User: The target is the endoribonuclease YbeY from Acetoanaerobium. Its site spans several strands and neighboring loops and helices.

Target: MLQLLFENDSNYIPANDLLKMLESVMLKSLELEGVAKEVEISLTFTTDELIKEINSKHRNIDKATDVLSFPMYEKQELSDINTSISNFPVALGDIVVSVERTFSQAEEYGHSFEREMAFLVCHSMFHLLGYDHMTKQEEGLMMEKQNKVLEALGINR

Starting nanobody: QGQLVESGGGLVQPGGSLRLSCADAGSTAGISSMAWYRQAPGKERELVARISVLGRTSYADFVKGRFTISRDNAKSTLYLQMNSLKPEDTAMYYCARYDNIGGRVERYWGQGTRVTVSA

This is the structural model for those sequences.
């Protein structure tokens, strides 16, 4: 179960079908990872300029990036979350995506914008779920899970 | 760790107001996600409101527009304005800060401030 908080700081106006697809990506990711609690996720569409500013403040990297994730839990904490008797949504964190970068990457890779956005959001979901890609083994596991979600939703072309 | 200090709790009658403060002396101001949680006796700690790195706010459903989270970055202080208080709002209120350092989440809690709503 998902409470999605969507904000749009960009000039792009997403179609409802895109937002519904992104919700499906998030819900499938939660299902794959066995998260039974209701969760809250913030998703922000932004610009290269604004995401560069955020990246500079948080990582001391003065350049734009395609997506930033701000998890509120480590993986160990998430393993205990289903045993809680609380009725309130679990705030997993924030996803911030540059629409401009998504468009340019979609062109570079030969994907539709919608498919590139789905990949970026899916990637960010697994960061919120406590995955990382610091090693090749971690990267492979994370990518395997991302592919399972996207394949289950028919998002492969 | 405990560089978050809550204040502003107290005893108030139903329908009253309180403003909670959380002084955050140990962080770089304005770059962390922060939240207010509460814990009533015999219950688990629950999210009340949060403010994201970008300043987006969100609220638990039970808030129903009665509470407002805000942040003063110049003072490194998080606030919770609580209006139209009800007896069911009686709880310890905790401030939390979430730092993402080197790809890791570090969560810090304050000691809590008590809010009691009774006639």
């Amino acid at each position: 179960m998902l409470q999605l908080l969507f904000e749009n700081d960009s000039n792009y106006i997403p179609a409802n079908d895109l937002l519904k697809m992104l919700e499906s990506v998030m819900l499938k990711s939660l299902e794959l990872e066995g998260v039974a609690k209701e969760v809250e996720i913030s998703l922000t569409f932004t610009t290269d300029e604004l995401i560069k500013e955020i990246n500079s403040k948080h990582r001391n990297i003065d350049k734009a990036t395609d997506v930033l994730s701000f998890p509120m839990y480590e993986k160990q904490e998430l393993s205990d979350i289903n045993t809680s008797i609380s009725n309130f949504p679990v705030a997993l964190g924030d996803i911030v995506v540059s629409v401009e970068r998504t468009f340019s990457q979609a062109e570079e890779y030969g994907h539709s914008f919608e498919r590139e956005m789905a990949f970026l959001v899916c990637h960010s979901m697994f960061h919120l779920l406590g995955y990382d890609h610091m090693t090749k083994q971690e990267e492979g596991l994370m990518m395997e899970k991302q592919n399972k979600v996207l394949e289950a939703l028919g998002i492969n072309r | 760790q405990g560089q978050l200090v809550e204040s502003g709790g107290g005893l108030v009658q139903p329908g009253g107001s309180l403003r909670l403060s959380c002084a955050d002396a140990g962080s770089t101001a304005g770059i962390s996600s922060m939240a207010w949680y509460r814990q009533a006796p015999g219950k688990e700690r629950e999210l009340v409101a949060r403010i994201s790195v970008l300043g987006r706010t969100s609220y638990a459903d039970f808030v129903k527009g009665r509470f407002t989270i805000s942040r003063d970055n110049a003072k490194s202080t998080l606030y919770l304005q609580m209006n139209s208080l009800k007896p069911e709002d009686t709880a310890m209120y905790y401030c939390a800060r979430y730092d993402n350092i080197g790809g890791r989440v570090e969560r810090y809690w304050g000691q809590g401030t008590r809010v009691t709503v009774s006639a």

How are mutations judged?

Advisor: Every structure and outcome here is computed, not measured. Each round modifies the incumbent, the best design so far, and is compared with it. Numbering is sequential along each chain, not an antibody scheme.

User: In the binder, CDR2 Ser58 hydrogen-bonds to target Glu40, and CDR3 Gly103 grazes target Asp132. Does Ser58Asn/Gly103Arg strengthen binding?

Advisor: No, predicted binding weakens. The pose is too uncertain to explain why or to blame either mutation.

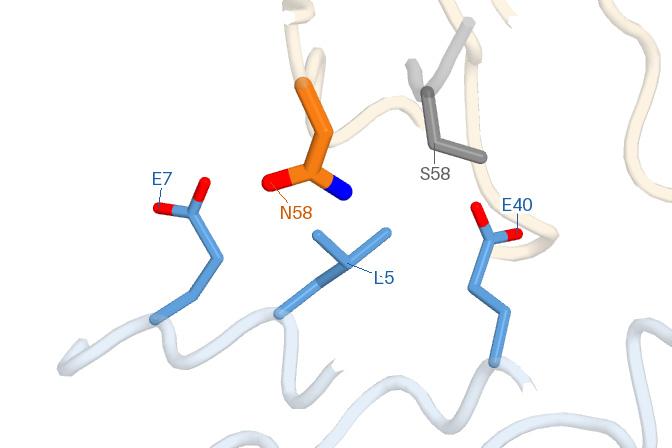
Ser58Asn near Leu5, Glu7 and Glu40, with the old side chain gray, the new orange and target residues blue. In every panel, a dashed line is a polar contact in that particular model; the text goes by what most predictions agree on, which may be fewer bonds.

User: CDR3 Tyr98 rests against target Met72. Would Tyr98Phe/Gly103Asp disrupt binding?

Advisor: No, it enhances predicted binding and becomes the incumbent. Phe98 keeps Met72, while Asp103 meets target Asp132 despite their like charges, and binder Leu47 loses target Phe88. Shedding a hydroxyl may suit the nonpolar methionine, but neither mutation is isolated.

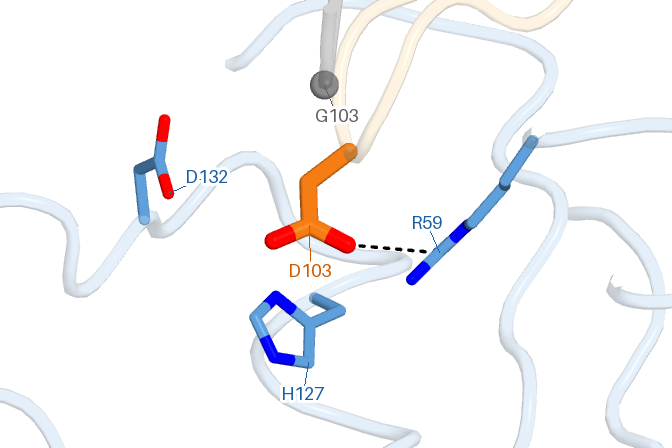
Gly103Asp near target Arg59, His127 and Asp132.

User: CDR2 Arg50 forms salt bridges with target Glu40 and Asp94 and touches Met72 and Ala91; binder Ser58 also bonds to Glu40. Would Arg50Lys/Ser58Gly likely compromise the hold?

Advisor: Yes, the predicted hold loosens greatly. The pose shifts, Lys50 turns to target Met72, Tyr73 and Glu77, and Gly58 has no stable partner. Losing both acidic anchors probably matters.

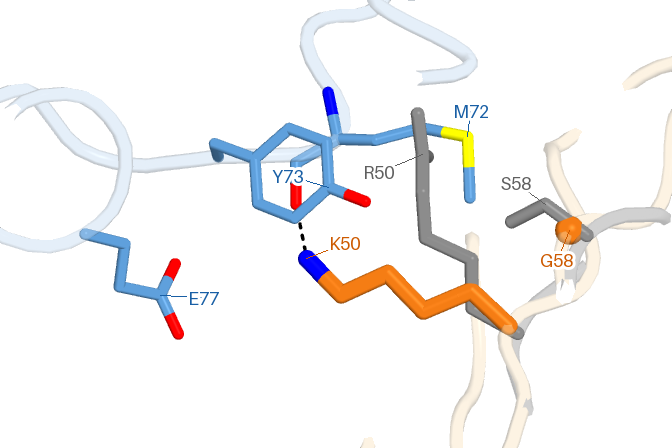
Arg50Lys/Ser58Gly near target Met72, Tyr73 and Glu77, with the old binder laid onto the new pose.

User: CDR1 Ser33 makes no lasting contact. Does Ser33Gln bring stronger binding?

Advisor: No, predicted binding is about level, so the incumbent stays. Gln33 hydrogen-bonds to the backbone of target Phe70 and Pro71, but binder Leu54 loses target Val96, possibly offsetting that gain.

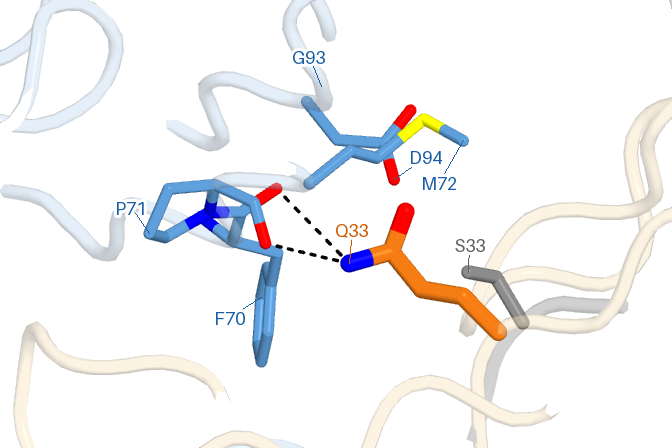
Ser33Gln near target Phe70, Pro71 and Met72.

User: CDR3 Asn100 touches target Phe70 and bonds to Pro71's backbone. Would Asn100Trp disrupt binding?

Advisor: No, modelled binding looks undisturbed, and Asn100 stays. Tryptophan keeps those contacts and adds target Met72, while binder Val105 loses Met72 and Tyr73, suggesting that packing is merely traded.

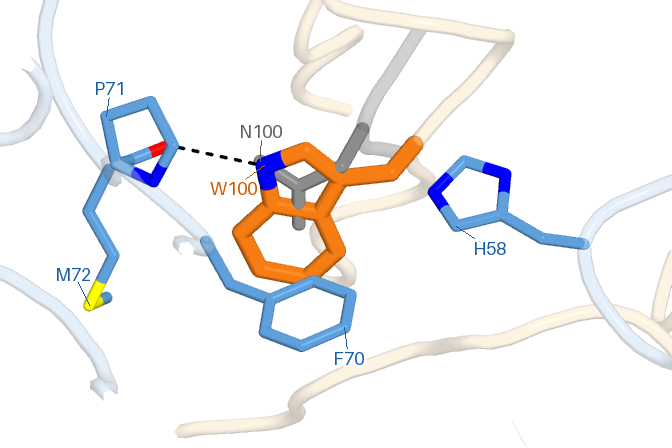
Asn100Trp near target His58, Phe70, Pro71 and Met72.

User: CDR1 Ile31 lies against target Lys57 and His58, and binder Phe98 against target Met72. Would Ile31Pro/Phe98His compromise the hold?

Advisor: Yes, a weaker hold is predicted. Pro31 touches target His58 and Phe70, and His98 keeps Met72, but contacts with target Phe88 and Tyr73 lapse elsewhere. Proline may constrain the loop, or histidine may be too polar beside methionine.

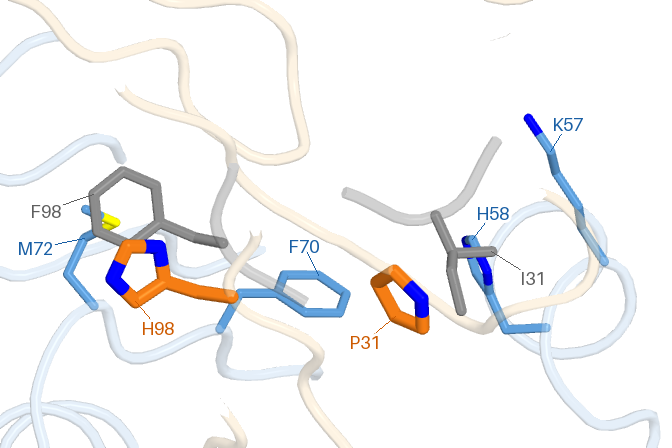
Ile31Pro/Phe98His near target Lys57, His58, Phe70 and Met72.

User: CDR2 Arg56 pairs with target Glu7 and bonds to Leu5's backbone. Does Ile31Leu/Arg56Tyr improve on the incumbent?

Advisor: No, computed binding roughly matches, so neither is kept. Leu31 retains target His58 but not Lys57. Tyr56 touches Glu7 and hydrogen-bonds to target Asp9, perhaps compensating for the lost salt bridge.

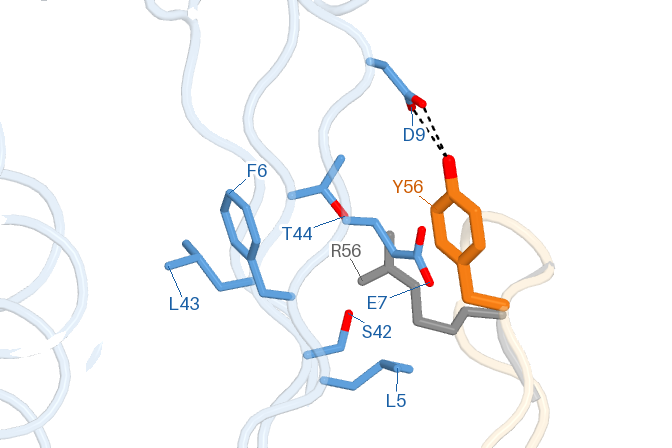
Arg56Tyr near target Leu5, Glu7 and Asp9.

User: CDR3 Gly102 only brushes target Arg59. Would Gly102Tyr disrupt binding?

Advisor: No, predicted binding is about the same, and glycine stays. The ring lies against Arg59, apparently adding little.

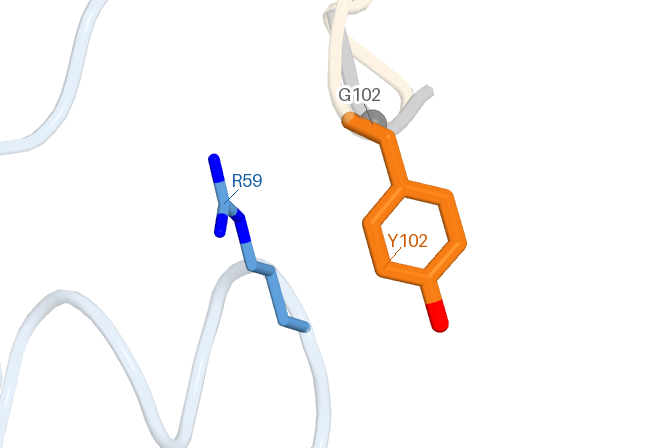
Gly102Tyr beside target Arg59.

User: CDR2 Leu54 nestles against target Thr44, Ile54 and Val96. Is Leu54Tyr likely to compromise the hold?

Advisor: Yes, severely, in the prediction. Tyr54 keeps Thr44 and Ile54 and hydrogen-bonds to target Thr46, but loses Val96. This largely nonpolar patch may fit a branched side chain better than a ring.

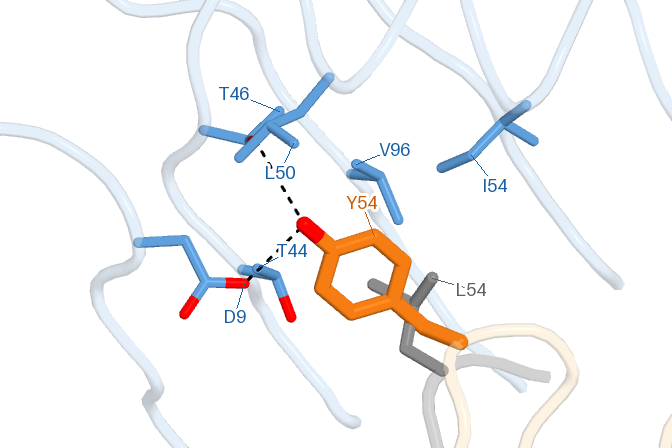
Leu54Tyr among target Thr44, Thr46, Ile54 and Val96.

User: Does Ile31His/Leu54Phe, replacing that leucine and the isoleucine beside target Lys57 and His58, strengthen binding?

Advisor: No, predicted binding weakens sharply. His31 touches and bonds to His58 but loses Lys57, while Phe54 keeps target Ile54 and Val96 but loses Thr44. The effects are entangled, though a poorly fitting ring would agree with the tyrosine result.

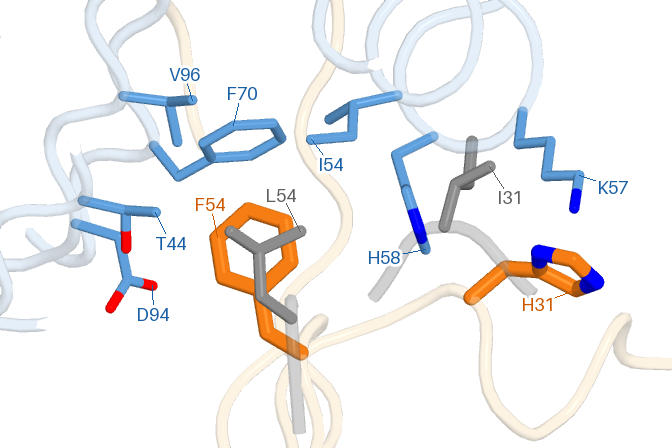
Ile31His/Leu54Phe near target Thr44, Ile54, His58 and Val96.

User: CDR3 Arg104 skims target Glu74. Would changing it along with that same isoleucine, as Ile31Thr/Arg104Tyr, disrupt binding?

Advisor: Yes, modelled binding suffers. Thr31 still contacts target Lys57 and His58, and Tyr104 still skims Glu74, so the contacts offer little explanation.

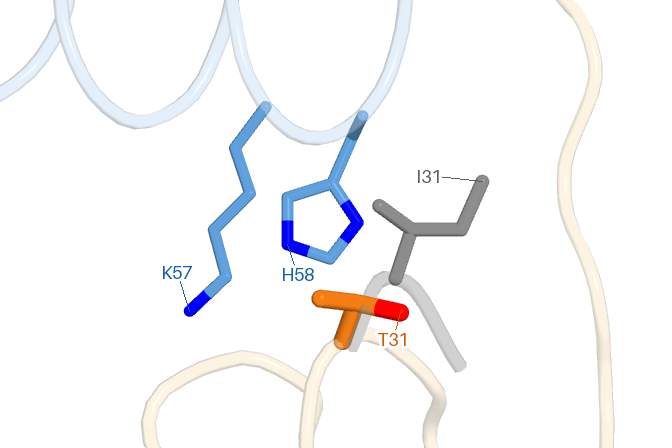
Ile31Thr beside target Lys57 and His58.

User: CDR3 Glu106 has no stable target partner. Would Glu106Thr loosen the hold?

Advisor: Unlikely; the predicted hold tightens, making this the incumbent. Thr106 has no partner either, though binder Arg56 gains a salt bridge to target Asp9. Removing negative charge may help against this acidic site.

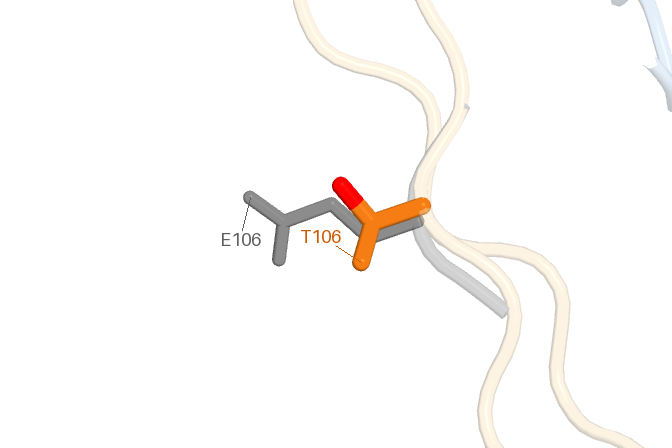
Glu106Thr, with no target residue close enough to draw.

User: In this incumbent, binder Arg104 forms a salt bridge with target Glu74. Does Arg104Tyr alone strengthen binding?

Advisor: No, computed binding weakens. Tyr104 merely grazes target Met134, and probably suits the acidic surroundings less than arginine does. It may also have contributed to the Ile31Thr/Arg104Tyr decline.

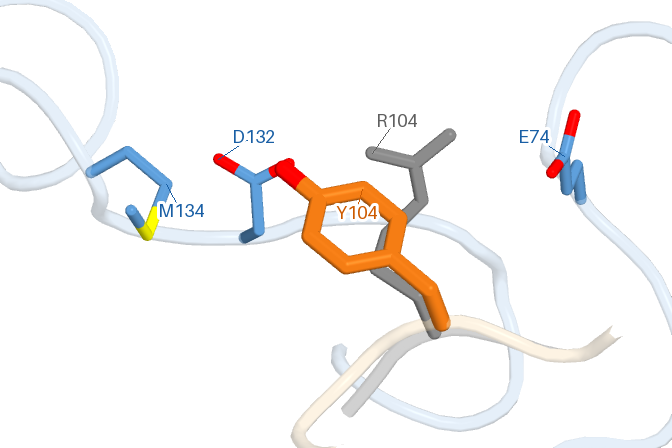
Arg104Tyr near target Glu74, Asp132 and Met134.

User: CDR2 Ser52 scarcely reaches target Asp94. CDR3 Arg107 pairs with target Glu77, touches Tyr73 and bonds to Met72's backbone. Would Ser52Asn/Arg107Lys disrupt binding?

Advisor: No, predicted binding improves, and both carry forward. Asn52 hydrogen-bonds to target Ser42 and rests against Asp94, while Lys107 keeps only Glu77. Binder Val105 gains target Glu74, and binder Arg50 loses target Glu40. Asparagine's longer reach may help, but the credit cannot be divided.

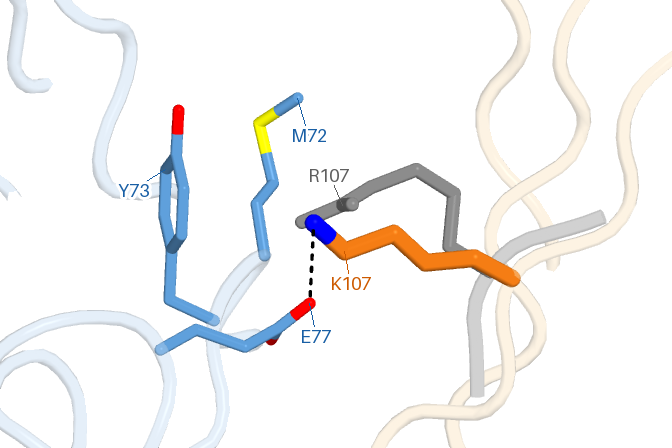
Arg107Lys near target Met72, Tyr73 and Glu77.

User: Binder Arg50 now pairs with target Asp94 and, like binder Phe98, touches target Met72. Would Arg50Phe/Phe98Ile compromise the hold?

Advisor: Yes, a far weaker hold is expected. Both replacements touch Met72, but the Asp94 salt bridge disappears, as does framework Glu44's bond to target Ser84. The lost charge is a plausible cause, though Ile98 may contribute.

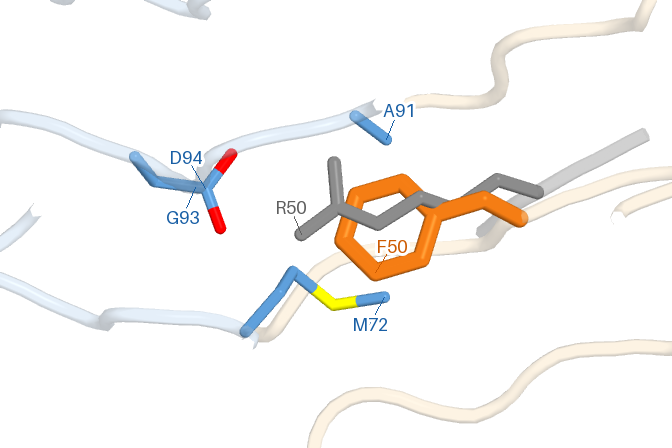
Arg50Phe near target Met72, Ala91, Gly93 and Asp94.

User: Which design comes out best?

Advisor: The one carrying Ser52Asn/Tyr98Phe/Gly103Asp/Glu106Thr/Arg107Lys. It is predicted to bind far better than the starting nanobody, with a confidently modelled interface.

Final sequence: QGQLVESGGGLVQPGGSLRLSCADAGSTAGISSMAWYRQAPGKERELVARINVLGRTSYADFVKGRFTISRDNAKSTLYLQMNSLKPEDTAMYYCARFDNIGDRVTKYWGQGTRVTVSA

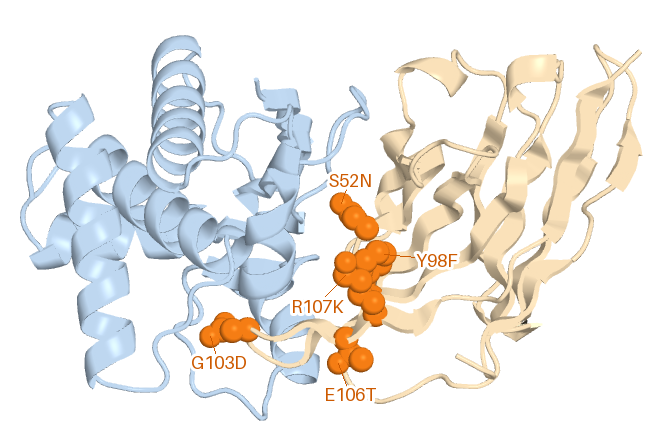
The final complex, with the target pale blue, the binder pale orange and mutated side chains as orange spheres.

User: What does this target want from a binder?

Advisor: The predictions favor positive side chains facing its acidic residues: binder Arg50 at target Asp94, Arg104 at Glu74, and Lys107 at Glu77. Binder Arg56 pairs with target Glu7 and Asp9, although tyrosine appears tolerated there.

They also favor nonpolar packing, with binder Leu54 against target Thr44, Ile54 and Val96, Phe98 against Met72, Ile31 against His58 and Phe70, and Val105 along Pro71 to Glu74. Hydrogen bonds run from binder Asn52 to target Ser42, Ser58 to Glu40, and Glu44 to Ser84. At binder position 106, neutral threonine is preferred to glutamate.

On the binder, they argue against aromatic rings at 54, tyrosine at 104 and, from paired mutations only, replacing Arg50 or Ser58. Larger side chains at 33, 100 and 102 add contacts without improving predicted binding.